# A nanobody against the helical face of a plant VHS domain

The nanobody covers a patch of helices and an adjoining loop on a VHS domain-containing protein from flowering plants (Mesangiospermae). The patch includes an exposed tryptophan, with acidic loop residues on one side and a mix of charged, polar and aliphatic side chains on the other.

Target sequence: MAASDLVNAATNENLKEVDWGKNIQICELVAKHHGQGKDVIKSVKKRLRSKNTNVQLFSVMLLEMLLNNCGEHIHMQIIDNRVLPLLVKIVKKKTQMPVEERIFLLLEAVQTLVGGASGKFPQYYYAYCDLMVCTLNS

Starting nanobody: QVQLQESGGGLVQPGGSLRLSCAASGSTSSIDAMGWYRQPPGKQREWVATILRSGSTYYADSVKGRFAISRDNAKNTVYLQMNDLKPEDTAVYYCNASAILSNSWGQGTQVTVSS

Structures are computed, and each binding outcome is a prediction drawn from them, not a measurement. Numbering runs sequentially along each chain rather than following an antibody scheme.

At the start, binder residues A33, W47, T50, L52, Y58 and S98 surround target W20. CDR2 hydrogen-bonds to target E17, CDR1 pairs with target R102, and CDR3 reaches the aliphatic surface around target L106. Each round edits the baseline, the best binder design so far.

## CDR3 and the aliphatic surface

Round 1. Here I100→L lowers predicted binding. Isoleucine rests against target E64, R102, L105 and L106, whereas leucine keeps only E64, and binder L52 also loses contact with target E17. The two side chains are the same size, so branching probably matters in this setting.

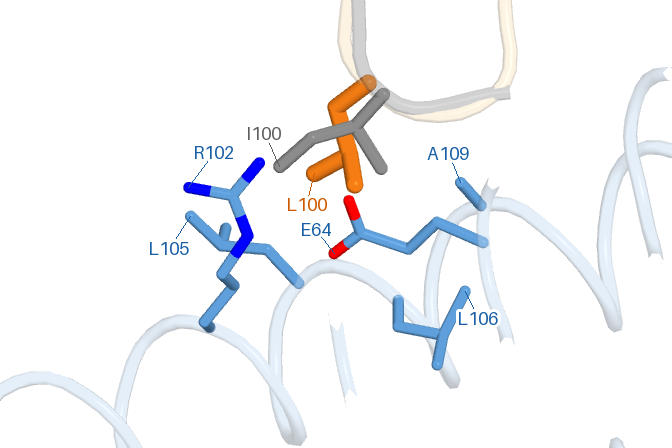
I100→L, with the old side chain gray, the new one orange, and target E64, R102, L105, L106 and A109 blue. Each close-up shows one of several predicted models, with close polar atoms joined by dashes; the text follows the consensus of the predictions, so the two can differ.

## CDR2 and the acidic loop

Round 2. If S56→E were made, binding would be expected to suffer severely. Serine hydrogen-bonds to target E17, and with glutamate the model finds no reliable placement for the binder. Repulsion between the two carboxylates could contribute.

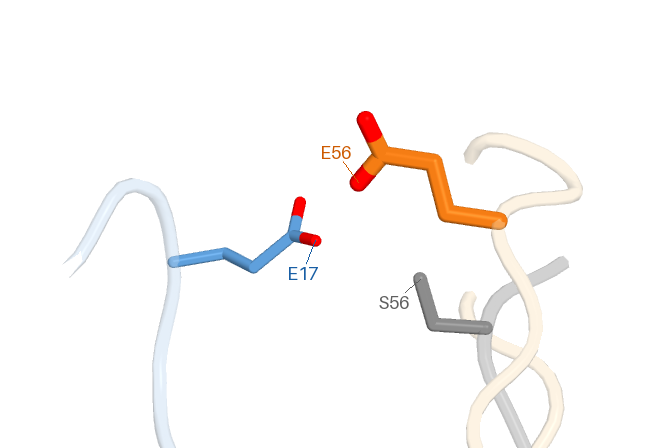
S56→E beside target E17.

Round 3. In the S56→K variant, predicted binding is weaker than in the baseline. Lysine could in principle pair with target E17, yet the complex is again uncertain. Since both charges fare worse, serine's small size and hydroxyl probably matter more than charge.

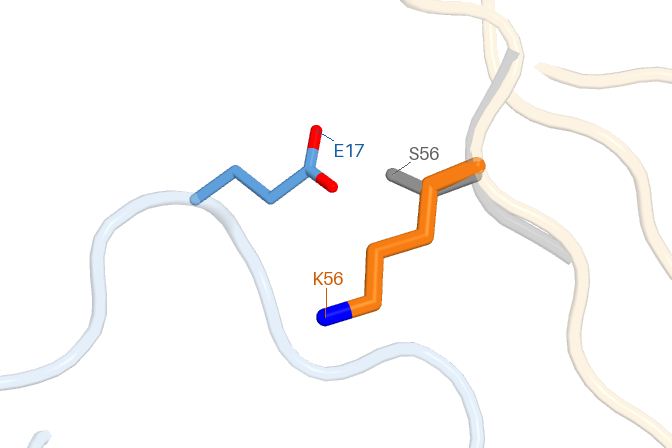
S56→K beside target E17.

## Around target W20 and R102

Round 4. For the binder carrying D32→W/N103→W, modeled association is disfavored relative to the baseline. W32 trades the salt bridge to target R102 for contact with V18, W20 and M61. Binder N103 only grazes target N68, while W103 lies against W20, M65, N68 and N69. Binder I100 also loses target E64. The added packing apparently fails to repay the losses, though the two edits cannot be judged separately.

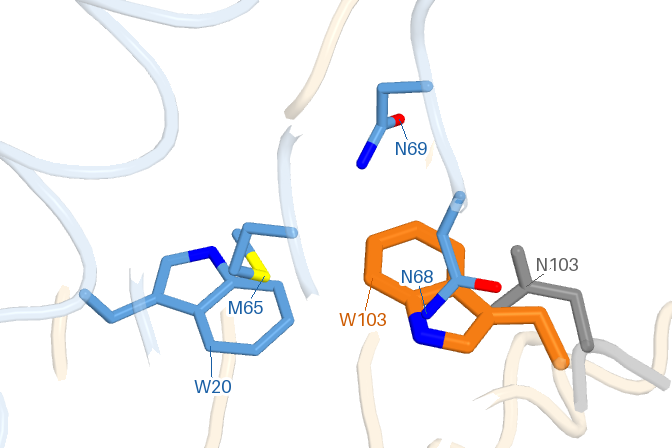
N103→W among target W20, M65, N68 and N69.

Round 5. The predicted outcome of T50→L is a large loss of binding. Threonine both touches and hydrogen-bonds to target W20, while the leucine variant has no dependable bound arrangement. The larger side chain may crowd the tryptophan, besides lacking a hydroxyl.

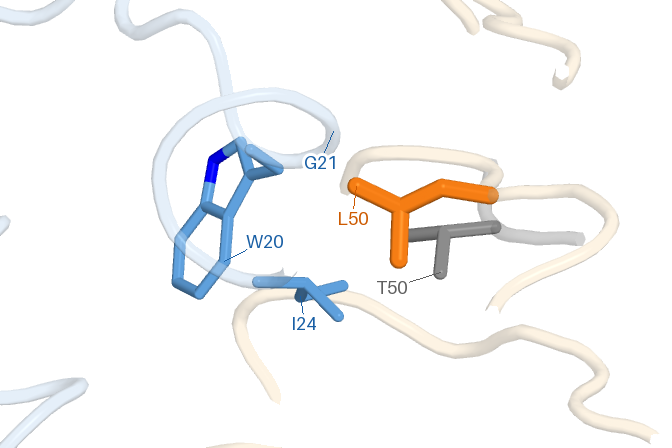
T50→L near target W20, G21 and I24.

Round 6. Here D32→Y sharply lowers predicted binding. The edit removes the charge that pairs with target R102, and the binder can no longer be placed with confidence. An aromatic ring seems a poor substitute for that salt bridge.

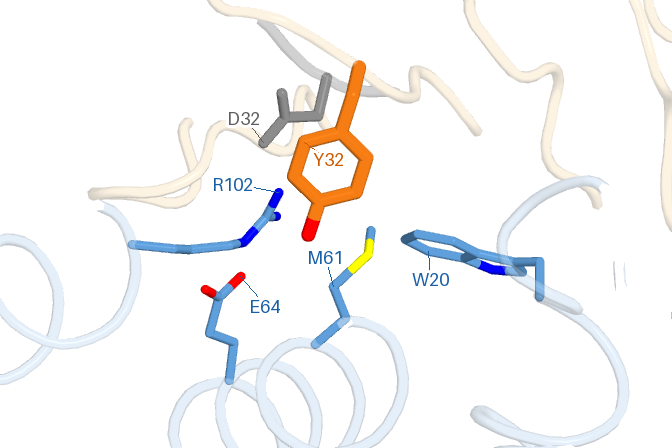
D32→Y near target W20, M61, E64 and R102.

Round 7. If D32→E were made, binding would be expected to improve. Glutamate keeps the salt bridge to target R102, although it comes close to the like charge of target E64. Its extra methylene may let the pair form with less strain. E32 enters the baseline.

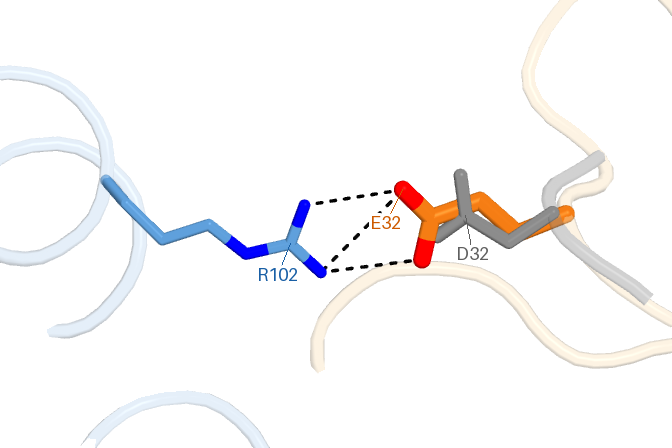
D32→E beside target R102.

## CDR2 and CDR3 on the flanks of target W20

Round 8. In the L52→F/S56→R variant, modeled binding is far weaker than in the baseline. Beforehand, L52 lies against target E17 and W20, and S56 hydrogen-bonds to E17. Afterward, no contacts can be trusted. Both edits add bulk, which suggests limited room here, but either could be responsible.

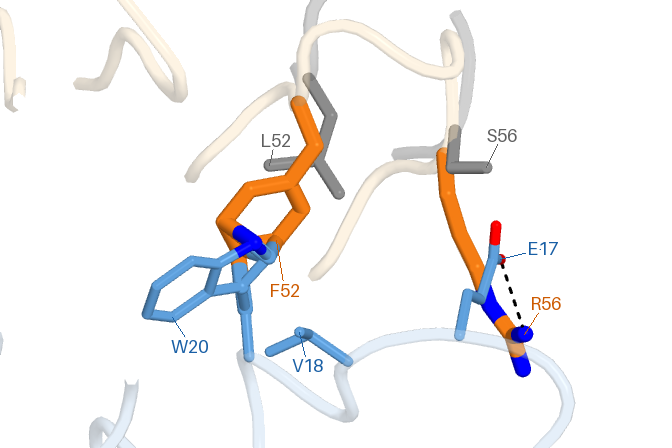
L52→F/S56→R near target E17, V18 and W20.

Round 9. For the binder carrying S98→Y, predicted association is favored over the baseline. Tyrosine preserves serine's contact with target W20 and adds a hydrogen bond to target E64. The ring probably helps by carrying a hydroxyl to a partner that serine cannot reach. Y98 is carried forward.

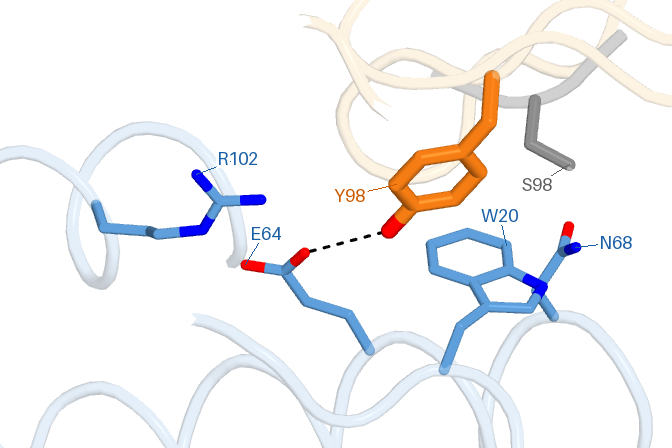
S98→Y among target W20, E64, N68 and R102.

Round 10. The predicted outcome of L52→S/I100→L is a gain in binding. S52 only brushes target E17 and W20, where leucine made firm contact. L100 keeps target E64 and L105 but gives up R102 and L106.

The surrounding contacts shift as well. Binder E32 now touches target W20, while framework W47 leaves W20, contacts G21 and gains a backbone hydrogen bond with target E28. Binder T50 loses its hydrogen bond to W20, so that bond appears dispensable. Since I100→L alone fares worse in round 1, the smaller S52 may be letting the binder resettle. However, L52→S is not tested alone, and the baseline has changed in between. Both edits are kept.

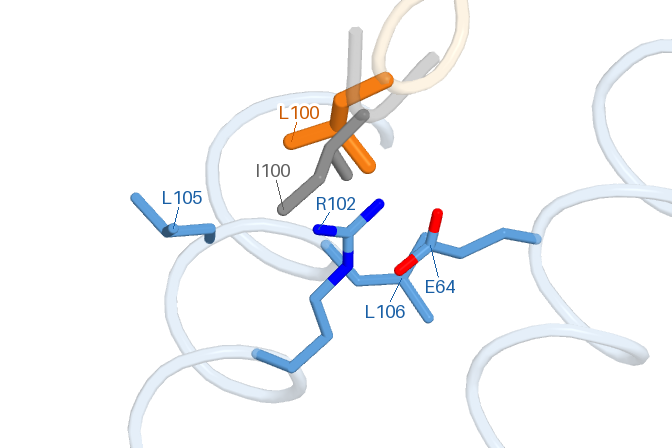
I100→L near target E64, R102, L105 and L106.

## CDR1 and the edge of CDR2

Round 11. Here E32→L greatly lowers predicted binding. Leucine still touches target W20 but cannot form a salt bridge with R102. Binder T50 picks up target I24, while Y98 loses its hydrogen bond to target E64, and L100 and L101 lose target L105 and N68, respectively. The charge pair may therefore help hold CDR3 in place too.

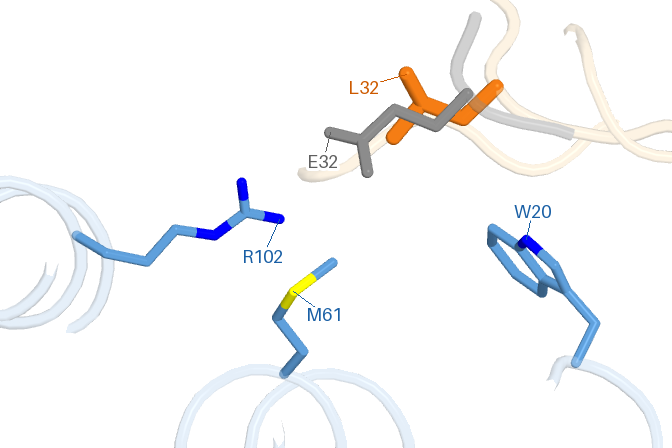
E32→L near target W20, M61 and R102.

Round 12. If S54→T were made, binding would be expected to stay about the same. Either hydroxyl hydrogen-bonds to target E17, so the added methyl seems tolerated. Binder Y98 gains packing against target E64 without evident benefit, and the baseline keeps S54.

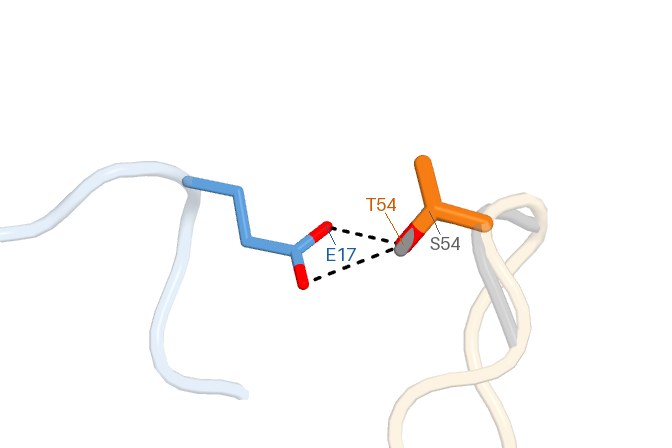
S54→T beside target E17.

Round 13. In the T28→I/R53→K variant, predicted binding is about as strong as in the baseline. Neither position touches the target consistently, before or after, which probably explains the result. Binder N103 loses its hydrogen bond to target N69 at no clear cost. Neither edit is kept.

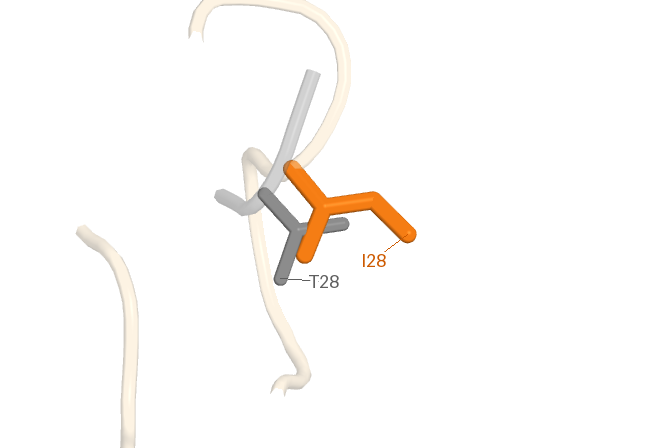
T28→I, with no target residue close enough to draw.

## The surface around target E64 and N68

Round 14. For the binder carrying Y98→R, computed association is less favorable than for the baseline. Arginine retains contact with target W20 and M65 and hydrogen-bonds to N69, but lacks tyrosine's bond to E64 and contact with N68. Binder N103 also loses its hydrogen bond to target N68. No salt bridge to E64 appears, suggesting that the rigid phenol positions its donor better.

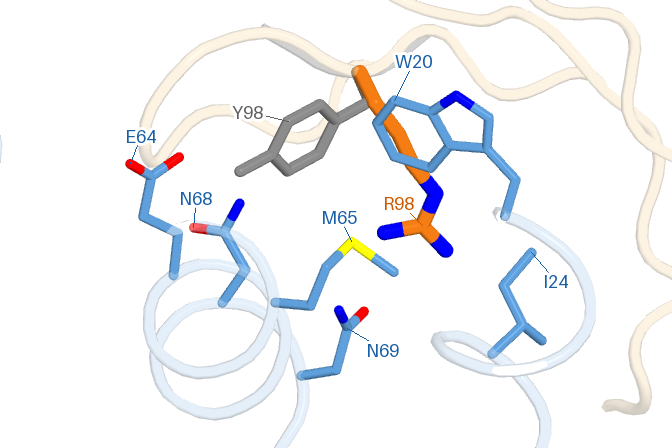
Y98→R among target W20, I24, E64, M65, N68 and N69.

Round 15. The predicted outcome of L100→P is no real change in binding. Leucine rests on target E64 and L105, whereas proline merely skims E64 and R102. Binder L101 and N103 both lose their hold on target N68. These thinner contacts do not explain the even result. L100 stays.

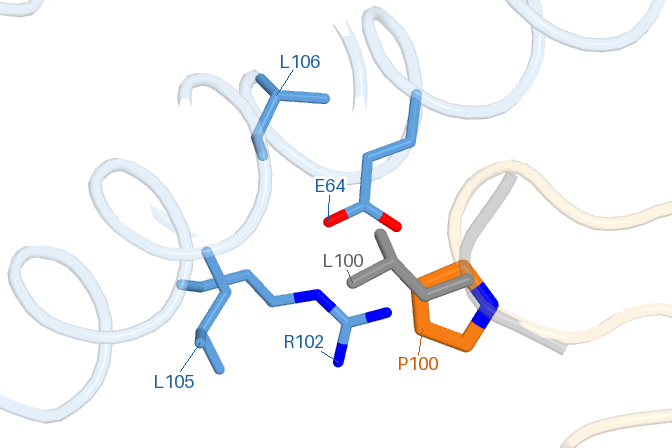
L100→P near target E64, R102, L105 and L106.

## The tryptophan site and the outer rim

Round 16. Here E32→Y/T50→M lowers predicted binding by a wide margin. Both positions still touch target W20, but the salt bridge to R102 disappears. Binder W47 loses its backbone hydrogen bond with target E28, and Y98 and L101 lose target N68. The result fits the other removals of the acid at position 32, though methionine's bulk may contribute.

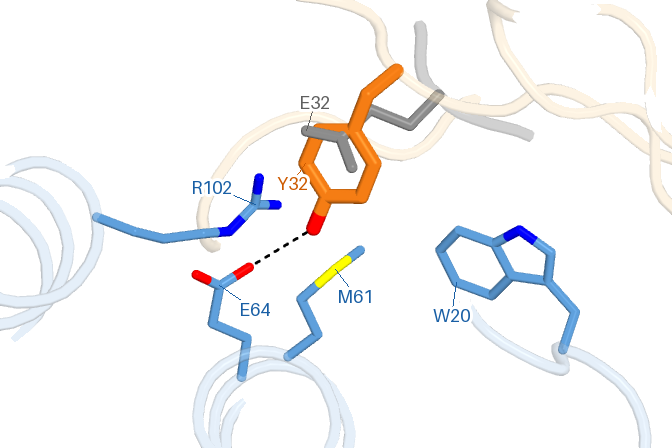
E32→Y near target W20, M61, E64 and R102.

Round 17. If S102→Y were made, predicted binding would be essentially untouched. Serine hardly reaches target N68, while tyrosine lies against A109 and L113. Extra contact at this rim apparently adds little, and the baseline keeps S102.

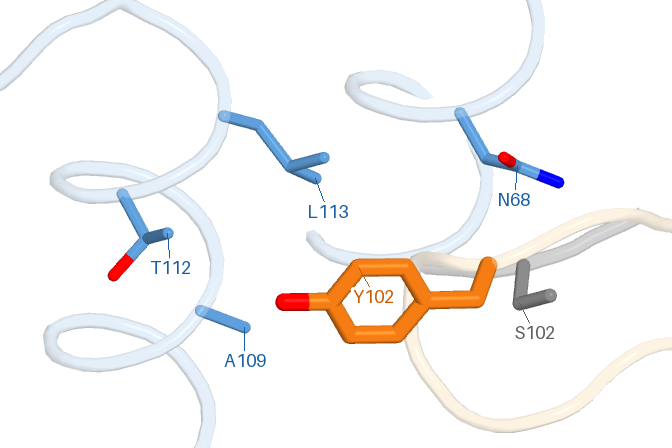
S102→Y near target N68, A109, T112 and L113.

Round 18. In the S52→F/Y98→W variant, modeled binding is far weaker than in the baseline. S52 lightly touches target E17 and W20, and Y98 contacts target W20, M65 and N68 while hydrogen-bonding to E64. The variant yields no trustworthy complex to compare. Both designs containing F52 fare very poorly, which hints at crowding, but each carries a second edit.

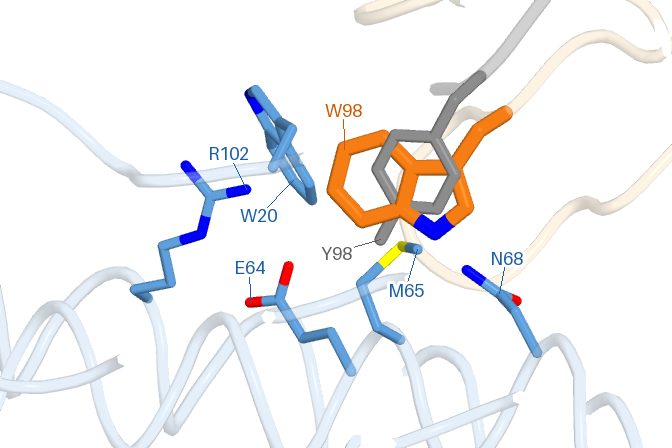
Y98→W among target W20, E64, M65, N68 and R102.

## The whole interface

The best design is the baseline from round 10, carrying D32→E/L52→S/S98→Y/I100→L. Its modeled interface is confident, and it is predicted to bind far better than the starting nanobody.

Final sequence: QVQLQESGGGLVQPGGSLRLSCAASGSTSSIEAMGWYRQPPGKQREWVATISRSGSTYYADSVKGRFAISRDNAKNTVYLQMNDLKPEDTAVYYCNAYALLSNSWGQGTQVTVSS

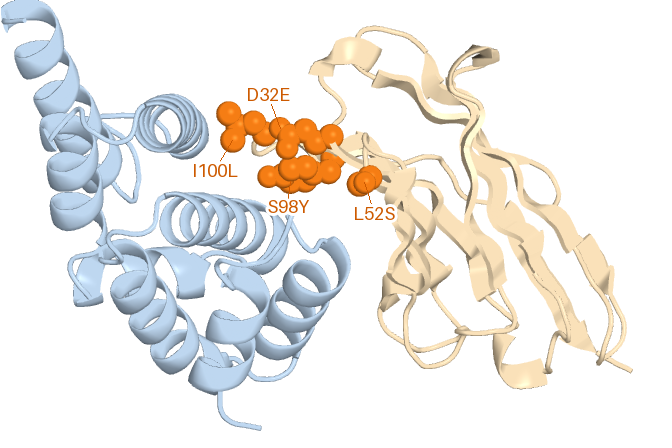
The final complex, with the target pale blue, the binder pale orange and the side chains that differ from the start as orange spheres.

The predictions favor a binder that surrounds target W20 and secures the polar residues nearby. Binder position 32 calls for an acid facing target R102, preferably glutamate. At position 98, tyrosine does best among the residues tried, spanning target W20, M65 and N68 and hydrogen-bonding to E64.

In CDR2 the predictions favor small side chains: threonine at 50, serine or threonine at 54, and serine at 56, the last two positions bonding to target E17. Serine at 52 is supported only as part of a paired edit. In the final setting, position 100 accepts leucine or proline, and the edits at 28, 53 and 102 make little difference. Binder W47, Y58 and L101 contact the target broadly, with L101 covering the aliphatic surface, but substitutions there remain untested.

The changes to avoid, by these predictions, are removing the acid at 32, placing a long charged residue at 56, and adding bulk at 50 or, less certainly, at 52.